The target is an EthD domain-containing protein from Leotiomycetes.

Target sequence: MPALITLLYPAVEFDLDYYLNSHMKLVQEKWGKSGLRSWSVTKLDPSSGNIAQCSLVWDSVEAFQNAVTSEVGASVMADIANYTKGKPSTIVGEIVGTS

Starting nanobody (VHH), numbered sequentially along the chain: EVQLVESGGGLVQAGGSLRLSCAASGFDFEAAIMYWYRQAPGKEREWVAAISMLIPGRYADSVKGRFTISRDNSKNTVYLQMNSLKPEDTAVYYCNVKFVDSSGRYQDYWGQGTQVTVSS

In silico complex, binder last:
């Protein structure tokens, strides 16, 4: 089952240019052939308590979990400090319907 | 210096519960991947559970629905709540951390382990 992974970044200082041009390029390079199907980044109204959302579509929840518990996953997590001091919330789900 | 100190092990009857703790220091706890492993007598060490900023909890099939991994970032501590314990869960339980340090080097450290014994 394809998985949707949602990362919500809190409404603190967030370097969107670094995120899109460096961090997400790293993510695509490292995981694009390892089960990551697509991603999108949404700028949010900070009134929700969050300023940015990343939506990731993976081949499966297991593919995502394998990727992020690897050595590459540790490198991706270490890069978070380069664009925010906030800690994302992660929501994991299976996609059970699309249009 | 990285330190991982497990506690909370002991002797428990089958069907009982235990909560293990791993107090951590010497690295950026929130950016690390924290693991529990276990090793039964005469067996190879096996992975039990993992937690990180990106993974709220991942479990080996043998423990799904019975064990829960969690963490408290304010105390730099990871926990393993073990419910519905079985004699097969008898093992030394190890805390393990994997992270990339400030110099960009991958690090992999282990605690000393804590004994869990489940009697029938």
């Amino acid at each position: 089952m394809p998985a949707l992974i949602t990362l919500l970044y809190p409404a603190v200082e967030f370097d969107l240019d670094y995120y899109l041009n460096s961090h997400m390029k790293l993510v695509q390079e490292k995981w694009g052939k390892s089960g990551l199907r697509s991603w999108s980044v949404t700028k949010l109204d900070p009134s929700s308590g969050n300023i940015a959302q990343c939506s990731l579509v993976w081949d499966s929840v297991e593919a995502f979990q394998n990727a992020v518990t690897s050595e590459v996953g540790a490198s991706v997590m270490a890069d978070i400090a380069n664009y925010t001091k906030g800690k994302p919330s992660t929501i994991v789900g299976e996609i059970v319907g699309t249009s | 210096e990285v330190q991982l100190v497990e506690s909370g092990g002991g002797l428990v009857q089958a069907g009982g519960s235990l909560r293990l703790s791993c107090a951590a220091s010497g690295f950026d706890f929130e950016a690390a991947i924290m693991y529990w492993y276990r090793q039964a007598p005469g067996k190879e060490r096996e992975w039990v559970a993992a937690i990180s900023m990106l993974i709220p909890g991942r479990y080996a099939d043998s423990v799904k629905g019975r064990f829960t991994i969690s963490r408290d970032n304010s105390k730099n501590t990871v926990y393993l709540q073990m419910n519905s314990l079985k004699p097969e869960d008898t093992a030394v339980y190890y805390c393990n951390v994997k992270f990339v340090d400030s110099s960009g080097r991958y690090q992999d450290y282990w605690g000393q382990g804590t004994q869990v014994t489940v009697s029938s």

Every verdict on binding comes from assessing a predicted interface, so structures and outcomes alike are computed, not measured.

## Candidate 1: Y106F

Y106F, in CDR3 of the starting nanobody, is predicted to be neutral. Tyrosine rests against the target's helical residues E71 and A74, and phenylalanine does the same, which suggests that the hydroxyl adds little. Elsewhere, binder M53 loses its backbone hydrogen bond to target T90 and binder I55 leaves target T69, without evident cost. The starting design is kept.

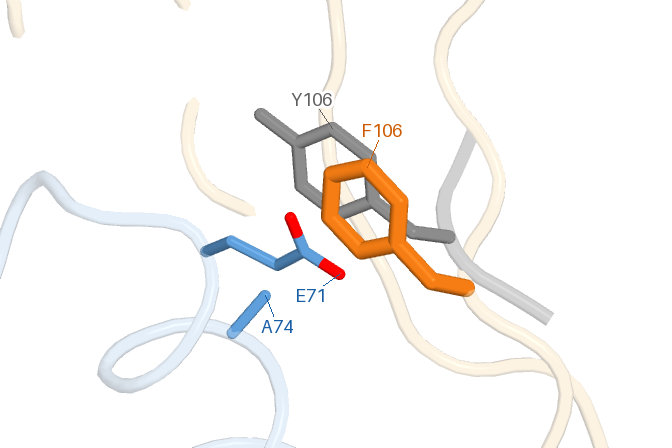
Y106F, with the old side chain in gray, the new one in orange, and target E71 and A74 in blue. In every panel, a dashed line is a polar contact in that particular model; a bond that most other predictions lack is treated as absent in the text.

## Candidate 2: L54V

With L54V in CDR2, predicted affinity decreases. Leucine sits against a hydrophobic patch formed by target L7, V68 and M77. Valine reaches the same patch and makes a backbone hydrogen bond to target T90, but binder M53 loses its own bond to T90, and binder I33 parts from target M77. The shorter, β-branched side chain may fill the site less well and unsettle its neighbors. Leucine stays.

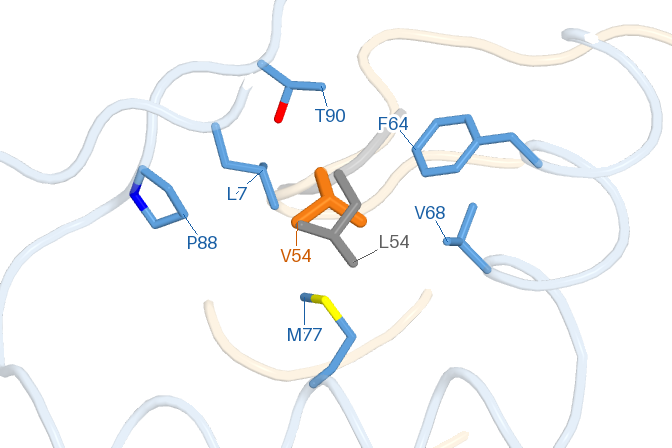
L54V among target L7, F64, V68, M77, P88 and T90.

## Candidate 3: M53E

The CDR2 substitution M53E is predicted to be strongly deleterious. Methionine lies against target I80 and P88, whereas the glutamate variant cannot be placed reliably on the target, leaving its contacts unknown. A plausible cause is the cost of stripping water from a carboxylate beside these nonpolar residues. The substitution is discarded.

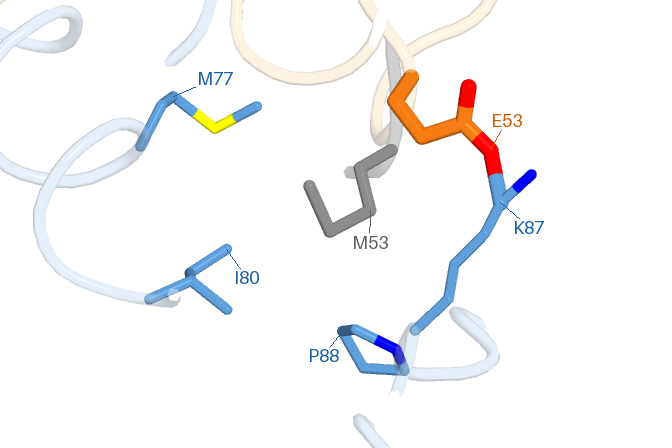
M53E beside target M77, I80, K87 and P88.

## Candidate 4: I33A, Y35H and S52F

Combining I33A and Y35H in CDR1 with S52F in CDR2 is predicted to weaken binding. Alanine at 33 keeps target T69 but gives up A74 and M77. Histidine preserves tyrosine's hydrogen bond to the target T69 backbone, and phenylalanine adds target V68 to serine's contact with M77.

Other contacts appear, including a salt bridge from binder D28 to target K87, but binder M53 loses its hold on target I80, P88 and T90. The lost nonpolar packing may outweigh the gains, although no single substitution can be blamed. None is retained.

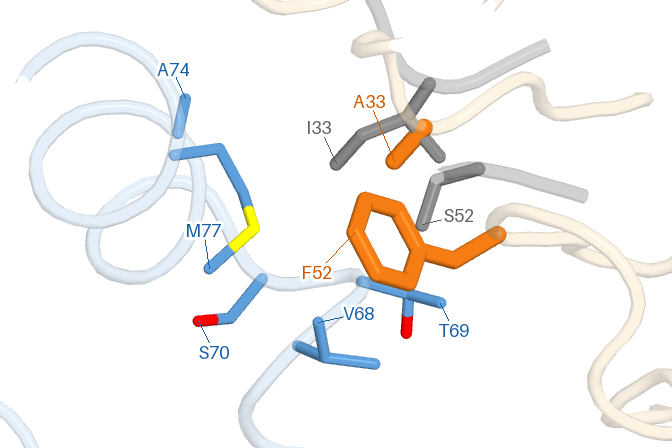
I33A and S52F with target V68, T69, S70, A74 and M77.

## Candidate 5: Y106N

Y106N leaves predicted affinity essentially unchanged. The small, polar asparagine still meets target E71 but no longer reaches A74, and the backbone bond from binder M53 to target T90 again disappears. An aromatic ring thus seems dispensable at this CDR3 position. With no advantage to the change, tyrosine remains.

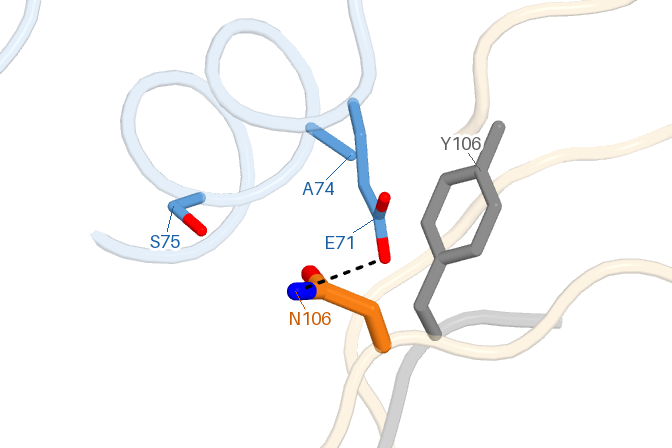
Y106N near target E71, A74 and S75.

## Candidate 6: L54Y

The predicted effect of L54Y is strongly negative. Leucine fits against target L7, V68 and M77, but with tyrosine no dependable model of the complex emerges. The patch probably cannot accommodate a large ring with a polar tip. Taken with the valine result, this suggests a close requirement for size and shape, and leucine is kept.

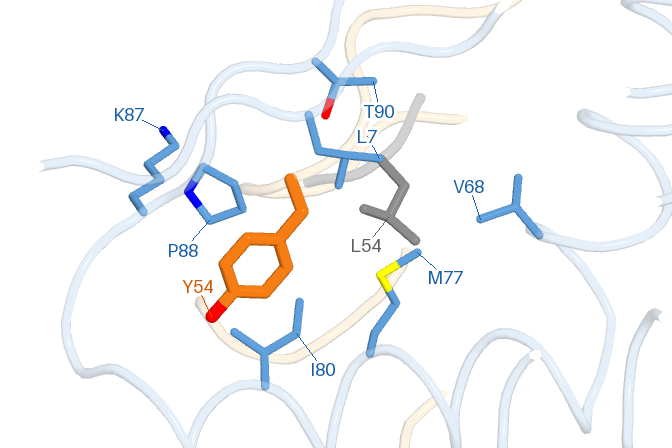
L54Y with target L7, V68, M77, I80, K87, P88 and T90.

## Candidate 7: I33Y

Predicted affinity is much lower with I33Y in CDR1. Isoleucine nestles against target T69, A74 and M77, while the tyrosine variant's position on the target is too uncertain to assign contacts. There may be too little room beside the target helix for a rigid aromatic ring. The starting design is still the best design so far.

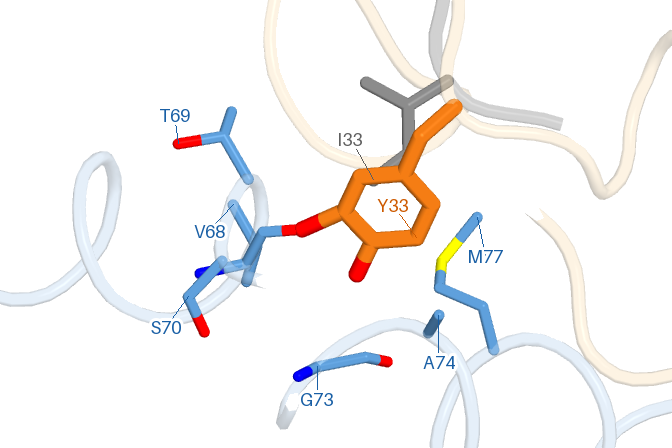
I33Y beside target V68, T69, S70, G73, A74 and M77.

## Candidate 8: A31G, M53R and Y106L

A31G, M53R and Y106L, one in each CDR, are together predicted to weaken binding greatly. Beforehand, binder A31 only grazes target M77, binder M53 meets target I80 and P88, and binder Y106 meets target E71 and A74. The variant has no trustworthy binding geometry. Arginine is a reasonable suspect, since a charge at 53 also fares poorly in M53E, but glycine's flexibility or the change at 106 could contribute. All are dropped.

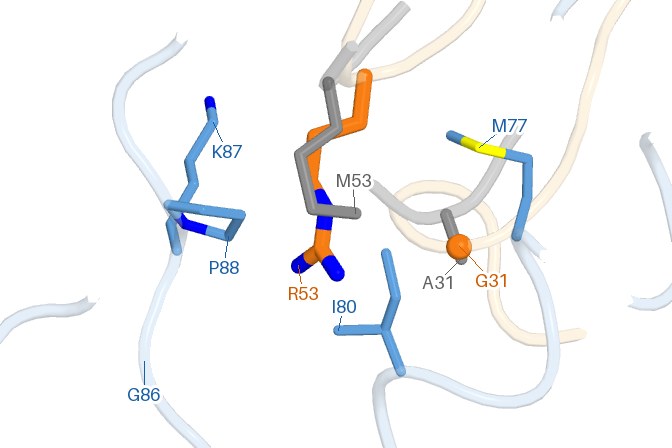
M53R and A31G with target M77, I80, G86, K87 and P88.

## Candidate 9: R58K

With R58K in CDR2, predicted affinity increases. Arginine lies along target Q65 and N66 and hydrogen-bonds to N66 and T69. Lysine retains just the Q65 contact and the N66 bond, and binder I55 also loses touch with target T69. These losses do not explain the gain, though the slimmer cationic side chain may fit this polar stretch with less strain. R58K is carried forward in the best design so far.

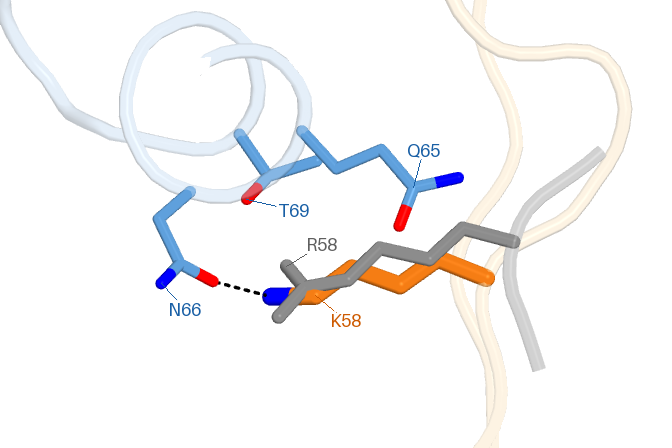
R58K alongside target Q65, N66 and T69.

## Candidate 10: M53I

M53I is predicted to be neutral. In the design carrying K58, methionine touches target M77, I80, K87 and P88. Isoleucine keeps all but I80 and preserves the backbone bond to target T90, while binder I55 regains target T69. This branched hydrophobic residue appears to be an adequate replacement, unlike glutamate, but it is not adopted here.

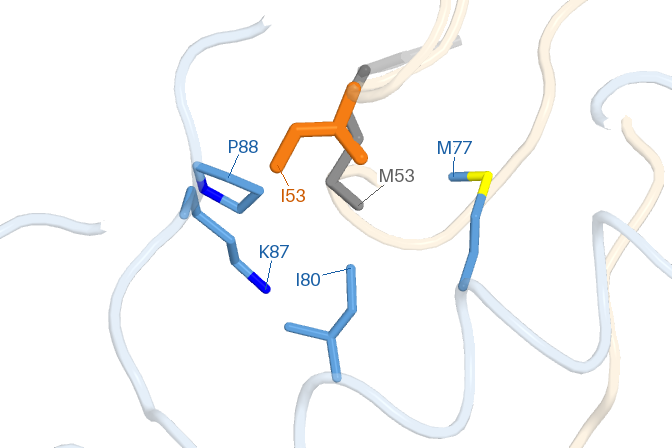
M53I with target M77, I80, K87 and P88.

## Candidate 11: A31L

A31L in CDR1 makes no appreciable difference to predicted affinity. Alanine merely brushes target M77, whereas the longer leucine reaches target I80. At the same time, binder M53 loses I80, and binder I33 and S52 lose target M77. The new hydrophobic contact may simply offset those surrendered, and the best design so far is unchanged.

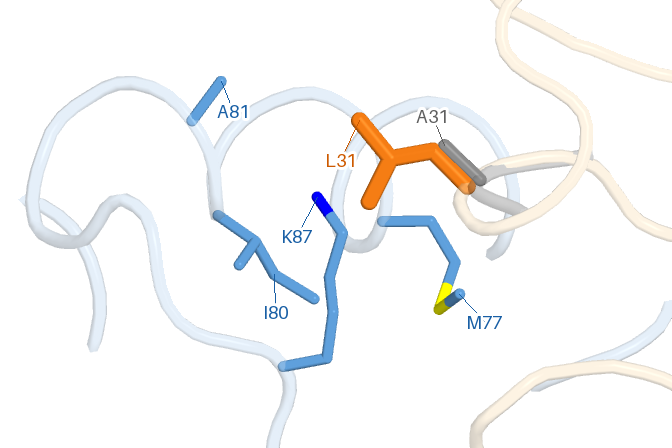
A31L near target M77, I80, A81 and K87.

## Candidate 12: A31L, M53I and Q107E

Joining A31L and M53I with Q107E in CDR3 is predicted to be beneficial. Leucine at 31 replaces alanine's marginal contact with packing against target I80 and K87. Isoleucine at 53 gives up target M77 and I80 but holds K87, P88 and the backbone bond to T90. Binder position 107 has no persistent target contact before or after.

The hydrophobic substitutions, each neutral alone, may complement one another across this surface. However, Q107E is not tested separately, and its added charge could matter. All three enter the best design so far.

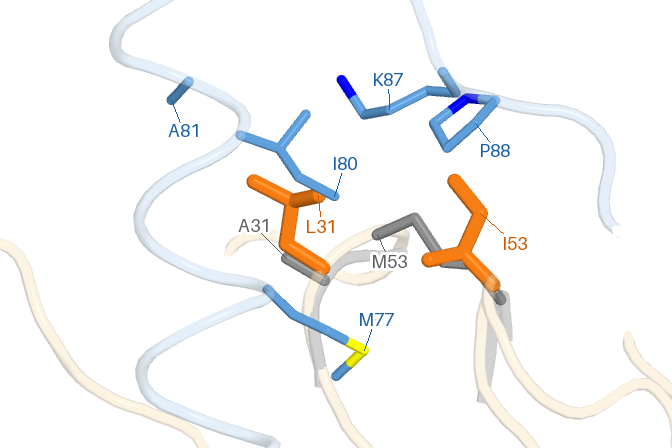
M53I and A31L with target M77, I80, A81, K87 and P88.

## Candidate 13: R105V

The predicted effect of R105V in CDR3 is negligible. Neither arginine nor valine engages the target consistently, which probably explains why so marked a change in charge and size is tolerated. Arginine is retained.

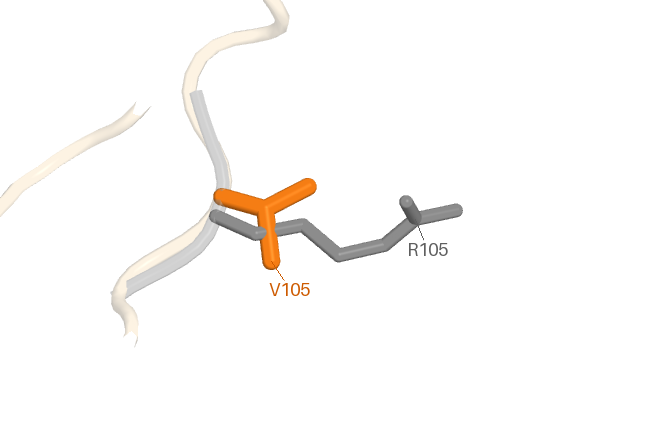
R105V, with no target residue close enough to be drawn.

## Candidate 14: S52Y, I53V and Y106S

Predicted affinity decreases sharply when S52Y and I53V in CDR2 accompany Y106S in CDR3. The nanobody shifts on the target. Its residue 52 moves from target M77 to E62, Q65 and N66, and its residue 53 exchanges target K87, P88 and T90 for Q65. Serine at 106 keeps only target E71, while binder E30 and L31 lose their contacts around target I80 and K87.

Tyrosine may be too bulky for the space serine occupies, consistent with the decline in the candidate containing S52F, but neither aromatic is tested alone. The candidate is set aside.

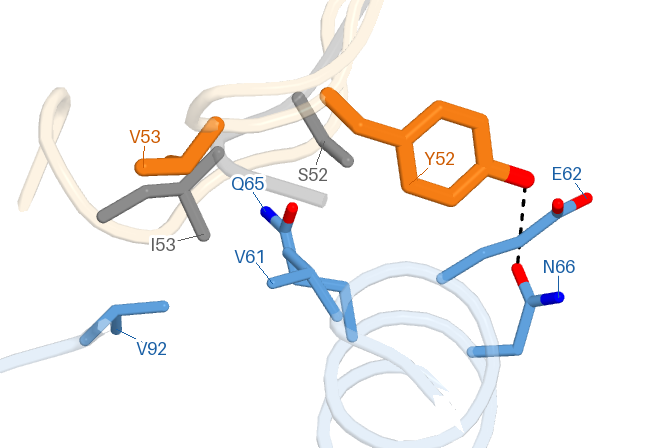
I53V and S52Y, with the old binder laid onto the new pose, near target V61, E62, Q65, N66 and V92.

## Candidate 15: S52A

S52A is predicted to strengthen binding. Like serine, alanine touches target M77, and removing the hydroxyl plausibly suits that nonpolar neighbor without adding bulk. Binder I53 now also reaches M77, and binder K58 gains a hydrogen bond to target T69, while binder Y35 loses its bond to the T69 backbone. S52A joins the best design so far.

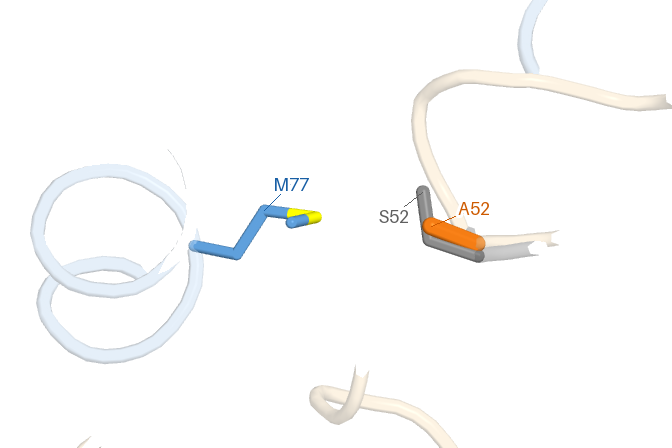
S52A beside target M77.

## Candidate 16: E30D

Predicted affinity is about the same with E30D in CDR1. Both acidic side chains lie against target K87, although binder L31 loses its contact with that lysine. Side-chain length seems to matter little here when the negative charge is preserved. Glutamate stays.

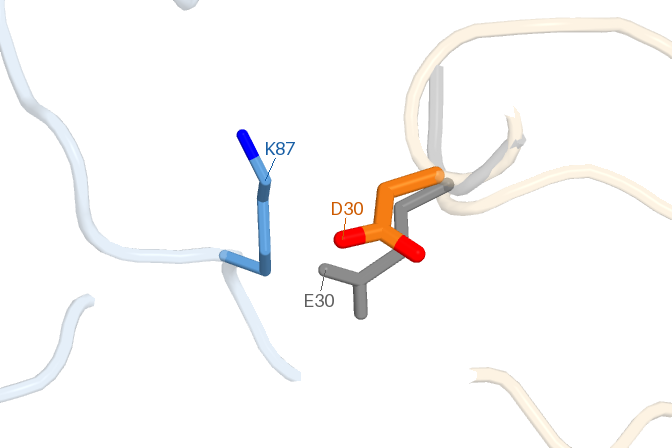
E30D next to target K87.

## Candidate 17: L31A, G57A and Y106F

The combination of L31A in CDR1, G57A in CDR2 and Y106F in CDR3 has a strongly negative predicted effect. Alanine at 31 abandons target I80 and K87 and only skims A74, M77 and A78. Alanine at 57 loses glycine's backbone hydrogen bond to target Q65, while phenylalanine keeps target E71 and A74. Binder K58 loses its bond to target T69 as binder Y35 regains one.

Because Y106F alone is neutral in the starting design, the likelier causes are lost packing at 31, a loop conformation that needs glycine at 57, or both. None of the substitutions is kept.

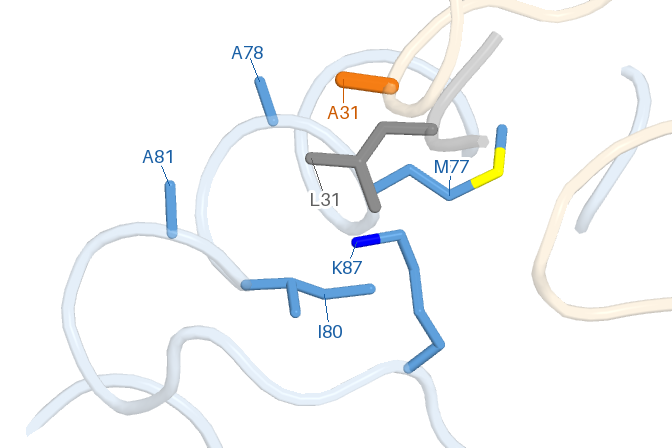
L31A with target M77, A78, I80, A81 and K87.

## Candidate 18: I53L

Predicted affinity is lower with I53L. Isoleucine contacts target M77, K87 and P88 and bonds to T90 through its backbone, whereas leucine retains only M77. Since both methionine and isoleucine are accommodated, the likely requirement is a nonpolar shape that reaches the target loop at K87 and P88. Isoleucine remains.

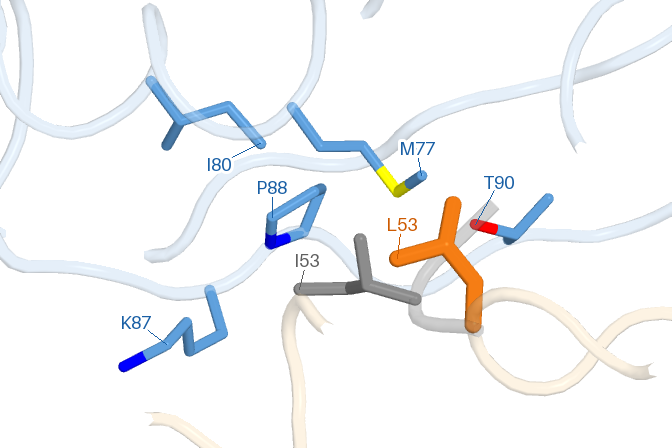
I53L among target M77, I80, K87, P88 and T90.

## Candidate 19: L54V

L54V, now made in the best design so far, is predicted to be deleterious. Valine keeps leucine's contacts with target L7, V68 and M77 and adds F64, but binder I33, A52 and I53 all separate from target M77. As in the starting design, shortening this side chain appears to disturb the packing around that methionine, and leucine is retained.

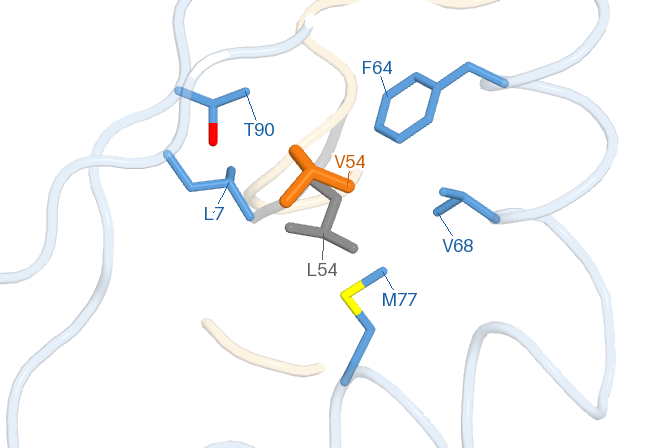
L54V with target L7, F64, V68, M77 and T90.

## The resulting design

The best design overall is candidate 15, which carries A31L, S52A, M53I, R58K and Q107E. Its predicted affinity is much higher than that of the starting nanobody, and its interface is modelled with confidence.

Final sequence: EVQLVESGGGLVQAGGSLRLSCAASGFDFELAIMYWYRQAPGKEREWVAAIAILIPGKYADSVKGRFTISRDNSKNTVYLQMNSLKPEDTAVYYCNVKFVDSSGRYEDYWGQGTQVTVSS

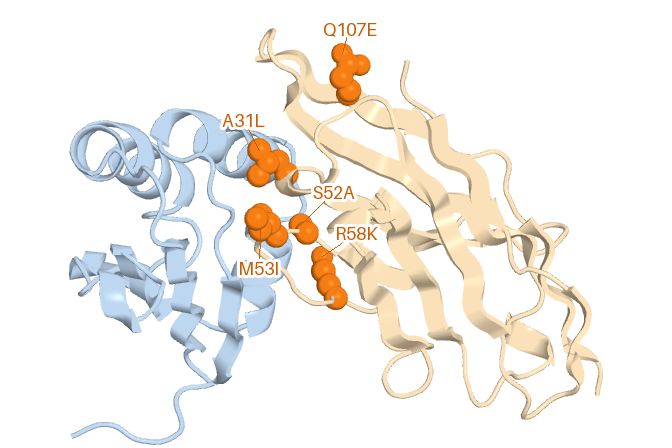
The whole final complex, with the target in pale blue, the binder in pale orange, and side chains that differ from the start as orange spheres.

The predictions favor a closely fitted aliphatic surface around target M77, supplied by binder I33, A52, I53 and L54. Position 52 does best small and nonpolar, and leucine at 54 suits the patch at target L7 and V68. Isoleucine or methionine at 53 reaches target K87 and P88, with isoleucine apparently complemented by a leucine at 31 that covers target I80.

Around this core, the favored design keeps glycine at 57 for a backbone bond to target Q65 and lysine at 58 for bonds to target N66 and T69. Binder I55, P56 and V100 add nonpolar contacts, though alternatives there are untested. Binder position 30 accepts either acidic residue, and positions 105 and 106 tolerate the single substitutions tried.

The predictions disfavor glutamate or leucine at 53, tyrosine at 33 or 54, and valine at 54. Less certainly, because the evidence comes from combinations, they also disfavor aromatics at 52, arginine at 53 and alanine at 57. Across this site, side-chain fit appears to matter more to predicted affinity than the accumulation of hydrogen bonds.